# A nanobody on the sheet face of SirA

The surface that this nanobody covered on SirA, a response regulator from Alteromonadaceae, was mostly β-sheet. Its strands displayed a few exposed hydrophobic side chains among polar and charged ones, and the binder met them with all three CDR loops and some framework.

Target sequence: MSHKIDARGLKCPMPLLKLKLAVKKCQSGDNISLLVSDPASSIDVRRWANKMGYIVDTVKIDQTQTQIFVQI

Starting nanobody: EVQLQESGGGLVQAGGSLRLSCAASGSISSIYVMGWYRQAPGKQREVVAVIYDDGMTLYVDSVKGRFTISRDNAKNTVYLQMNSLKPEDTAVYYCNVRLRGRGFPREWGKGTLVTVSS

This is the structural model for those sequences.
């Protein structure tokens, strides 16, 4: 099951909060794609996901777009 | 496993158009995201465009309005229509897939050269 979150334009902590809400709807093995524009949010999301034991991968598209892939 | 075959690169004058194709074969039901990256001489490889399994698309800002990514599900093929080409679009273009498996494994094509002359 895959979930997509567009959080471009939002600043920390809003992208992380949106991710946390989506995770509550997930089962193990579910995928989330999170799109952010705020560099601080990219750092916060990766740190939180790693702490929770989720697999995370990040792809920077340009200065205003970063994809963050999280696997529950 | 997914295998990728790119085609459609070449030499084109500025203002011209090219259409890149990437045919996927193998375990294609596992594909989560397909897309195109490019690498110009002396630069790092960058995302150009991606298309998700539900049809959602993303583009790097420098190509928005000029490039269109699309897919033909019957042929398991993704396309990149490149219009209004500029010399700065010159690069090797790589097809890429991200799979749903553990760790989001990726597979890469061999690349196809696009040269845009001024």
């Amino acid at each position: 099951m895959s979930h997509k979150i567009d959080a471009r334009g939002l600043k920390c902590p809003m992208p992380l909060l949106k991710l946390k809400l989506a995770v509550k709807k997930c089962q193990s093995g579910d995928n989330i794609s999170l799109l952010v524009s705020d560099p601080a949010s990219s750092i916060d999301v990766r740190r939180w996901a790693n702490k929770m034991g989720y697999i995370v991968d990040t792809v920077k598209i340009d200065q205003t777009q970063t994809q963050i892939f999280v696997q529950i | 496993e997914v295998q990728l075959q790119e085609s459609g690169g070449g030499l084109v004058q500025a203002g011209g158009s090219l259409r890149l194709s990437c045919a996927a074969s193998g375990s294609i039901s596992s594909i989560y995201v397909m897309g195109w990256y490019r690498q110009a001489p002396g630069k790092q490889r960058e995302v150009v465009a991606v298309i998700y399994d539900d049809g959602m698309t993303l583009y790097v800002d420098s190509v928005k309005g000029r490039f269109t990514i699309s897919r033909d599900n019957a042929k398991n093929t993704v396309y990149l229509q490149m219009n209004s080409l500029k010399p700065e679009d010159t690069a090797v273009y790589y097809c890429n897939v991200r799979l749903r498996g553990r760790g989001f494994p990726r597979e890469w094509g061999k690349g196809t050269l696009v040269t845009v002359s001024s």

Residues are numbered sequentially along each chain, not by an antibody scheme. All structures, and every verdict on whether binding rose, fell or held, came from computation rather than measurement. Each round mutated the baseline, the best design up to that point, and a variant was carried forward only where stated.

## CDR2 and CDR3 across the sheet

Round 1 combined Y59N in CDR2 with G103R in CDR3. Next to the baseline, the variant was predicted to bind worse. Position 59 kept its hydrogen bond to the target's Q65, which used the binder's backbone. R103 packed against the target's I55 but lost glycine's backbone hydrogen bond to Q71, perhaps because the loop needed glycine's flexibility.

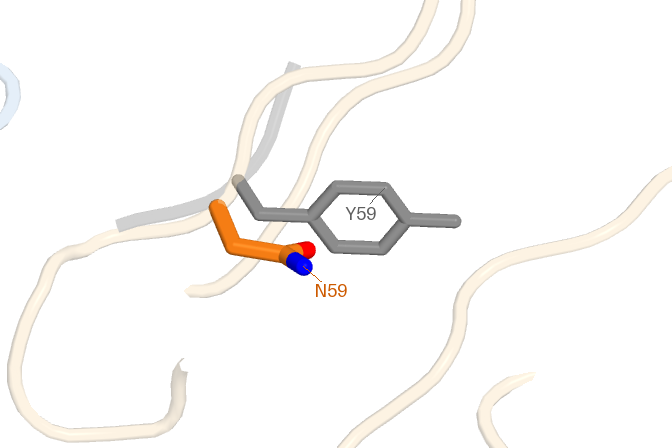
Y59N, with no target residue near enough to draw; in close-ups the old side chain is gray, the new one orange and target residues blue. Only one of the repeated predictions is pictured each time, with dashes for its possible hydrogen bonds; the description keeps to bonds found in a majority of the models.

With L58W, R98L and R100K in round 2, the modelled complex seemed far more loosely bound, and no reliable pose emerged. L58 had rested on the target's L35, I61 and Q67, where tryptophan may have been too bulky. Leucine could not reproduce R98's salt bridge to the target's D57.

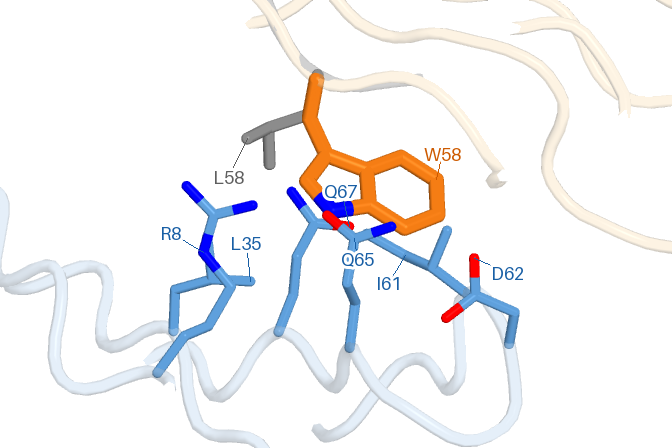
L58W overlaid on the earlier pose, near target L35, I61 and Q67.

Round 3 paired D54N with R100L, which improved predicted binding and became the baseline. N54 still packed against the target's K4 but gave up a salt bridge to it. L100 lost arginine's backbone hydrogen bond to the target's Q71 and only grazed N31. These contacts did not explain the gain.

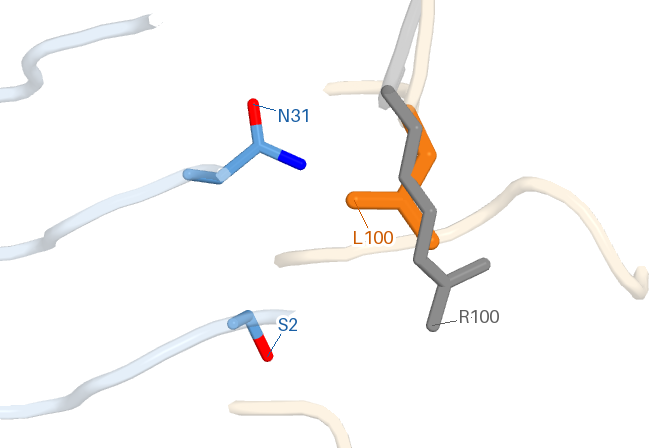
R100L beside target S2 and N31.

Round 4 tried Y52G and L100I, with which the target was expected to be held much more weakly. The binder's placement became uncertain. Y52 had packed against the target's K4 and S33 and hydrogen-bonded to S33 and Q67. Losing both ring and hydroxyl probably mattered more than rearranging the lightly engaged L100.

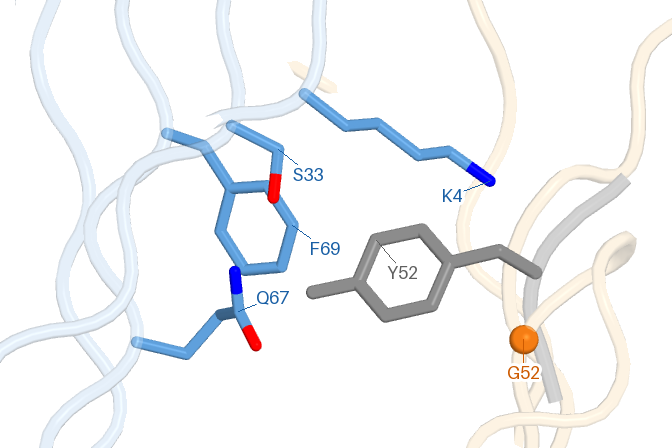
Y52G with target K4, S33, Q67 and F69.

The V50N, D53W and G103P variant of round 5 was predicted to bind far worse than the baseline and had no dependable pose. V50 had only brushed the target's Q67. Tryptophan, however, removed the charge that D53 paired with the target's K4, and proline constrained a backbone that had bonded to Q71.

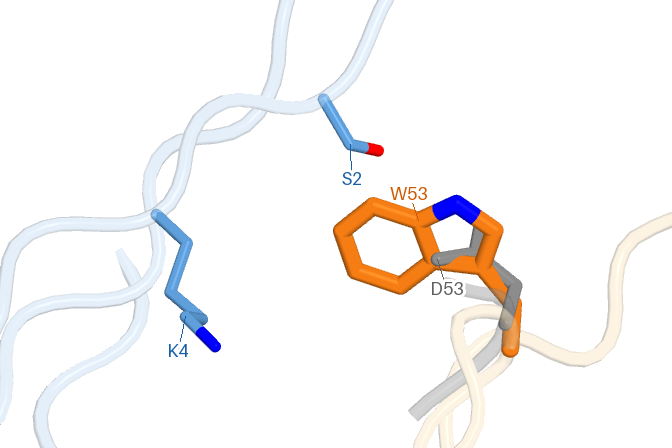
D53W near target S2 and K4.

With V50N, R98W and L100T in round 6, the computed complex seemed much looser. W98 packed against the target's V59 and F69 but forfeited the D57 salt bridge, while N50 and T100 made only glancing contacts. The binder's L58 also left the target's Q67. Added aromatic surface apparently did not make up for these losses.

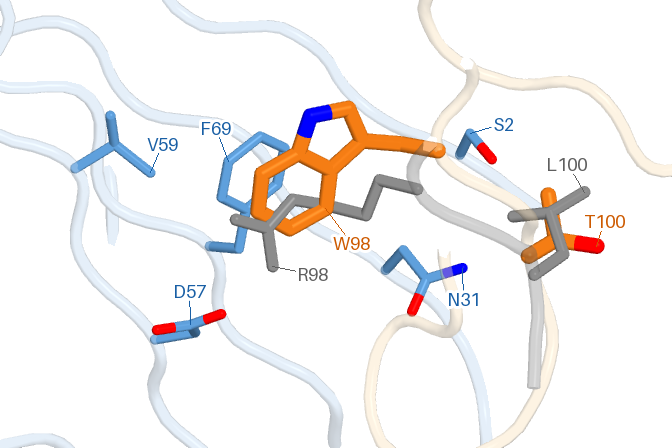
R98W and L100T among target S2, N31, D57, V59 and F69.

## The CDR3 tip and CDR1

Round 7 introduced R102P and F104L, which did essentially nothing to predicted binding, so the baseline stayed. P102 left the target's I55 and skimmed Q71. L104 preserved phenylalanine's packing on the target's N31, F69 and Q71, though not V70, and the binder's Y32 gained a hydrogen bond to the backbone of target S33. Neither original side chain appeared indispensable.

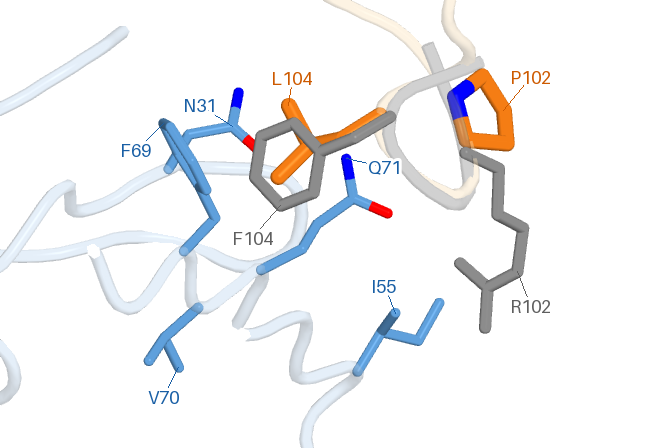
F104L and R102P with target N31, I55, F69, V70 and Q71.

Had round 8's Y32F, R102Y and F104D been adopted, the target would have been held far more weakly, by prediction. No convincing pose was found. Y32 had touched the target's S2 and F69, and R102 its I55. Aspartate at 104 was a plausible culprit, since a charge is costly to bury where a ring had covered the target's F69 and V70.

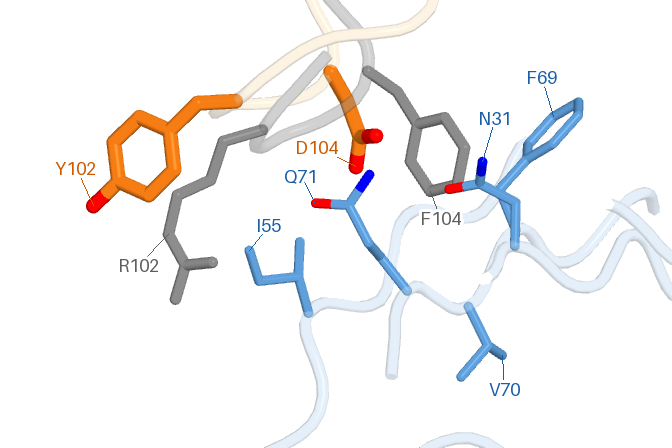
F104D and R102Y overlaid on the earlier pose, near target N31, I55, F69, V70 and Q71.

In round 9, the F104G and R106Q variant was predicted to bind far worse than the baseline, again without a settled pose. Glycine erased the packing at 104 and may have loosened the loop. Glutamine removed a positive charge that had lain at the fringe of the target's D57.

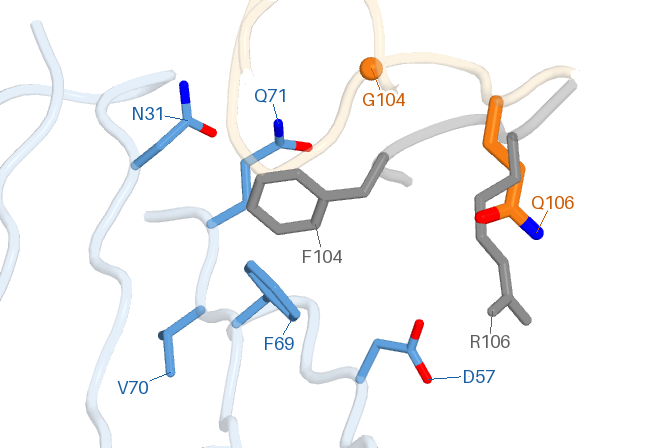
F104G and R106Q overlaid on the earlier pose, near target N31, D57, F69, V70 and Q71.

With Y32F and V50Q in round 10, the modelled complex seemed more tightly bound, and the variant became the baseline. F32, lacking tyrosine's hydroxyl, extended its packing from the target's S2 and F69 to K4, N31, I32 and S33. Q50 reached far enough to hydrogen-bond to the target's Q67, which the binder's L58 no longer touched. Either mutation could have supplied the gain.

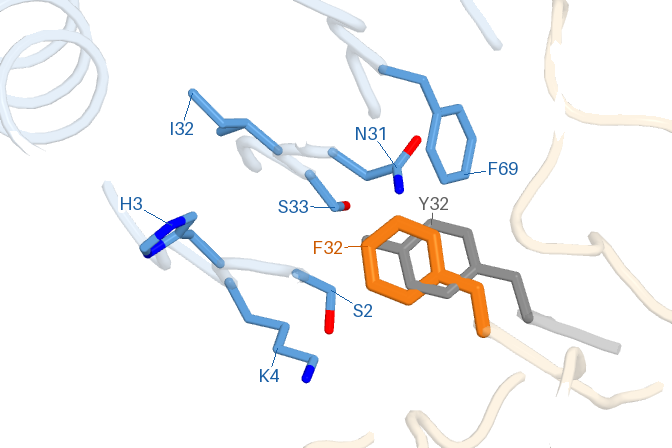
Y32F among target S2, K4, N31, I32, S33 and F69.

## The center of the sheet and its edge strands

Round 11 combined Y52L and Y59V, which sharply reduced predicted binding. V59 retained the backbone bond to the target's Q65. L52 still touched the target's K4 but lost the packing on S33 and the hydrogen bonds to S33 and Q67, and the binder's M56 slipped off K4. Hydrophobic bulk alone seemed a poor substitute for tyrosine.

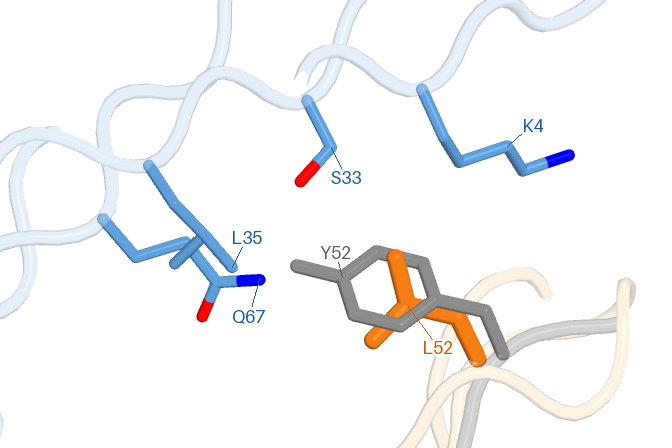
Y52L with target K4, S33, L35 and Q67.

Round 12 brought L100M, G101A and F104N, with which the target was expected to be held more tightly; this became the baseline. M100 made backbone hydrogen bonds to the target's N31 and Q71, and A101 kept its own to Q71. N104 exchanged broad packing for a hydrogen bond to the target's N31, while the binder's D53 gained one to S2. Together the mutations appeared to seat CDR3 through polar contacts.

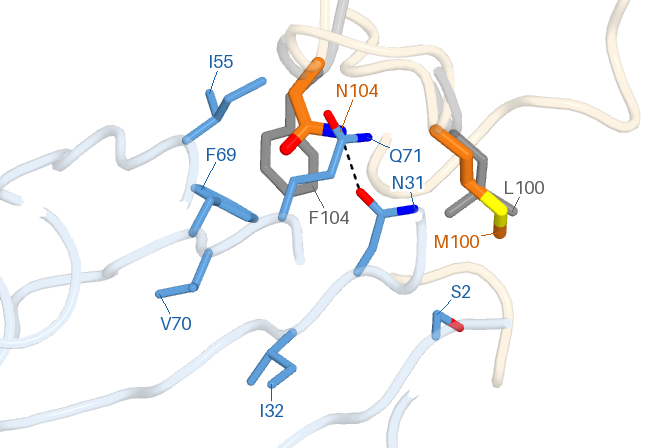
F104N and L100M near target S2, N31, F69 and Q71.

The L58R, R98G and G103L variant of round 13 bound far worse than the baseline in the prediction and could not be placed reliably. It put a charge against the target's hydrophobic L35 and I61, deleted the arginine paired with D57, and replaced the glycine bonded to Q71. Any of these might have sufficed.

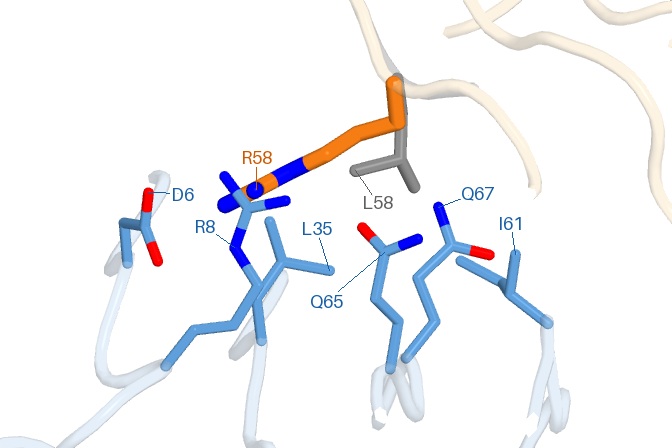
L58R overlaid on the earlier pose, near target R8, L35, I61 and Q67.

With Y52K, N54L and R98K in round 14, the computed complex seemed far looser and its pose was unresolved. Y52 and N54 had both packed against the target's K4, which a lysine at 52 might repel. K98 preserved the charge facing the target's D57, but not arginine's reach or flat guanidinium group.

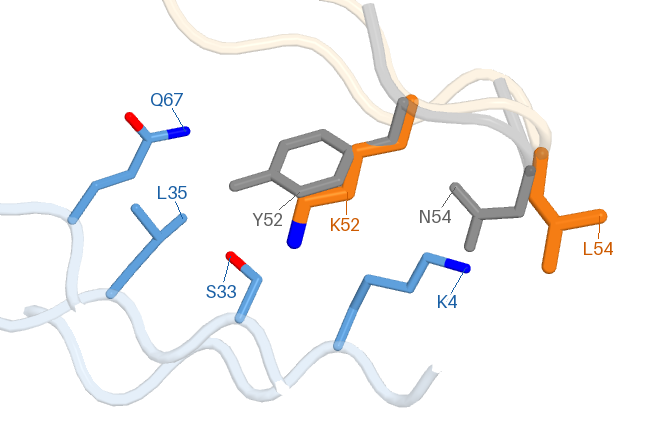
Y52K and N54L overlaid on the earlier pose, near target K4, S33, L35 and Q67.

Round 15 made R102L and N104D, which greatly reduced predicted binding. L102 shifted from the target's I55 to Q71. D104, lacking asparagine's hydrogen-bond donor, lost the target's N31 and found no lasting partner, and the binder's A101 lost its bond to Q71. As in round 8, a carboxylate seemed ill suited here.

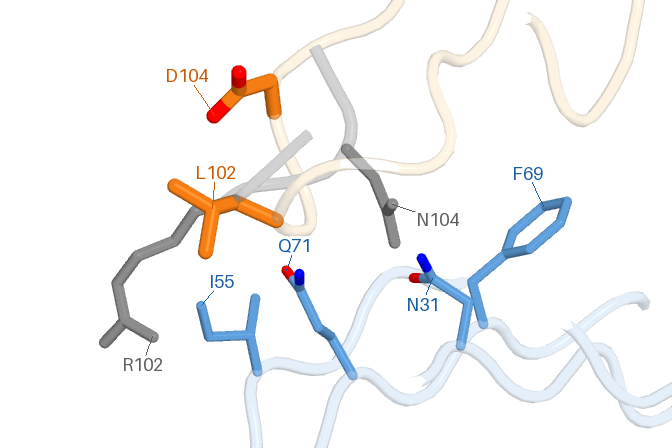
R102L and N104D with target N31, I55, F69 and Q71.

Round 16 restored starting residues through Q50V and A101G, and the target was expected to be held more weakly. G101 kept the backbone bond to the target's Q71, but V50 could not hydrogen-bond to Q67. The binder's framework D61 also lost its bonds to target T64 and Q65. This suggested a role for Q50, without excluding one for A101.

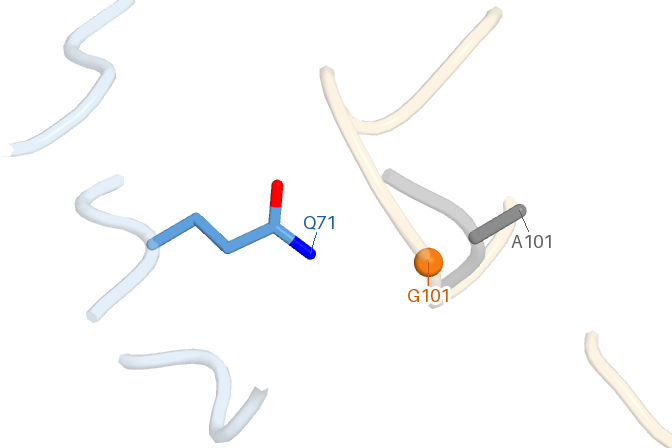
A101G beside target Q71.

## The flanks of the footprint

Next to the baseline, round 17's D53Y and R102F variant was predicted to bind far worse, and in a different pose. Position 53 abandoned the target's S2 and K4 for F69 and Q71, while F102 moved from the target's I55 to its N50 and G53. Losing the K4 salt bridge may have freed the binder to shift.

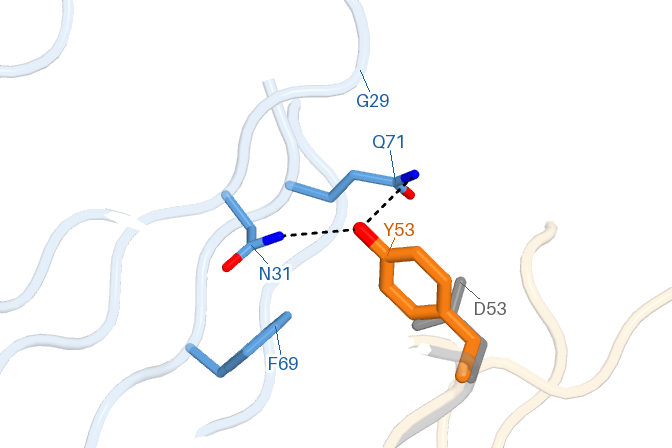
D53Y with the old binder overlaid on the new pose, near target G29, N31, F69 and Q71.

With V33T, Q50V and R102S in round 18, the modelled complex seemed much more loosely bound, with no trustworthy pose. Threonine brought a hydroxyl to where V33 had packed on the target's F69. Valine could not bond to the target's Q67, and serine was probably too short to reach I55.

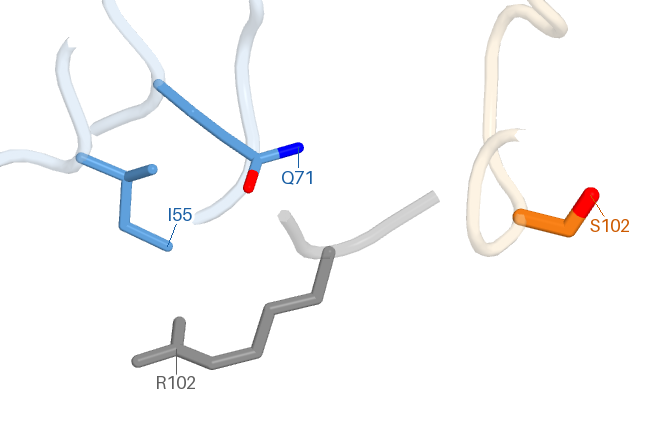
R102S overlaid on the earlier pose, near target I55 and Q71.

Round 19 tested M100K and G103Y, which strongly reduced predicted binding and changed the pose. K100 hydrogen-bonded to the target's Q71, but methionine's backbone bond to N31 was gone. Y103 left the target's Q71 for its N50, again suggesting that the original loop arrangement depended on glycine.

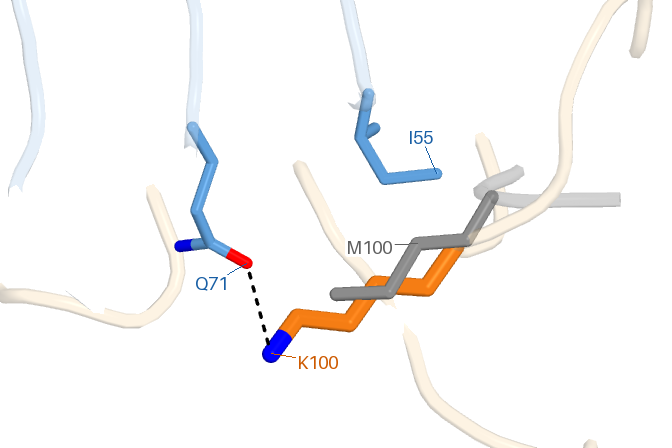
M100K with the old binder overlaid on the new pose, near target I55 and Q71.

## The whole interface

The best design was that of round 12, carrying Y32F, V50Q, D54N, R100M, G101A and F104N. It had a confidently modelled interface and was predicted to bind far better than the starting nanobody.

Final nanobody: EVQLQESGGGLVQAGGSLRLSCAASGSISSIFVMGWYRQAPGKQREVVAQIYDNGMTLYVDSVKGRFTISRDNAKNTVYLQMNSLKPEDTAVYYCNVRLMARGNPREWGKGTLVTVSS

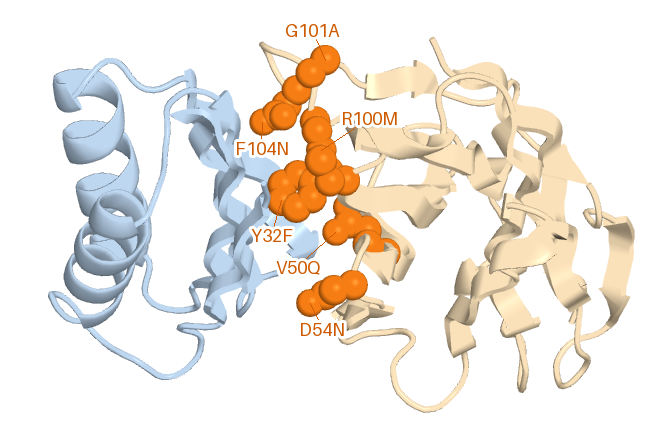
The final complex, with the target pale blue, the binder pale orange and side chains that differ from the start as orange spheres.

Because mutations always came in groups, preferences at single positions remained inferences. The predictions favored covering the target's hydrophobic residues with nonpolar side chains: F32 and V33 on F69, and L58, V47 and V60 around I61. Nearby they favored well-matched polar partners, with the binder's Y52 bonding to S33 and Q67, Q50 to Q67, D53 pairing with K4, and R98 with D57. In CDR3 they favored backbone hydrogen bonds from M100, A101 and G103 to the target's Q71, and a neutral residue at 104, either packing on the target's N31 or, as asparagine, hydrogen-bonding to it.

The predictions disfavored variants that replaced the binder's Y52, R98 or G103, put an aromatic ring at 53, placed a bulky or charged residue at 58, or introduced aspartate or glycine at 104.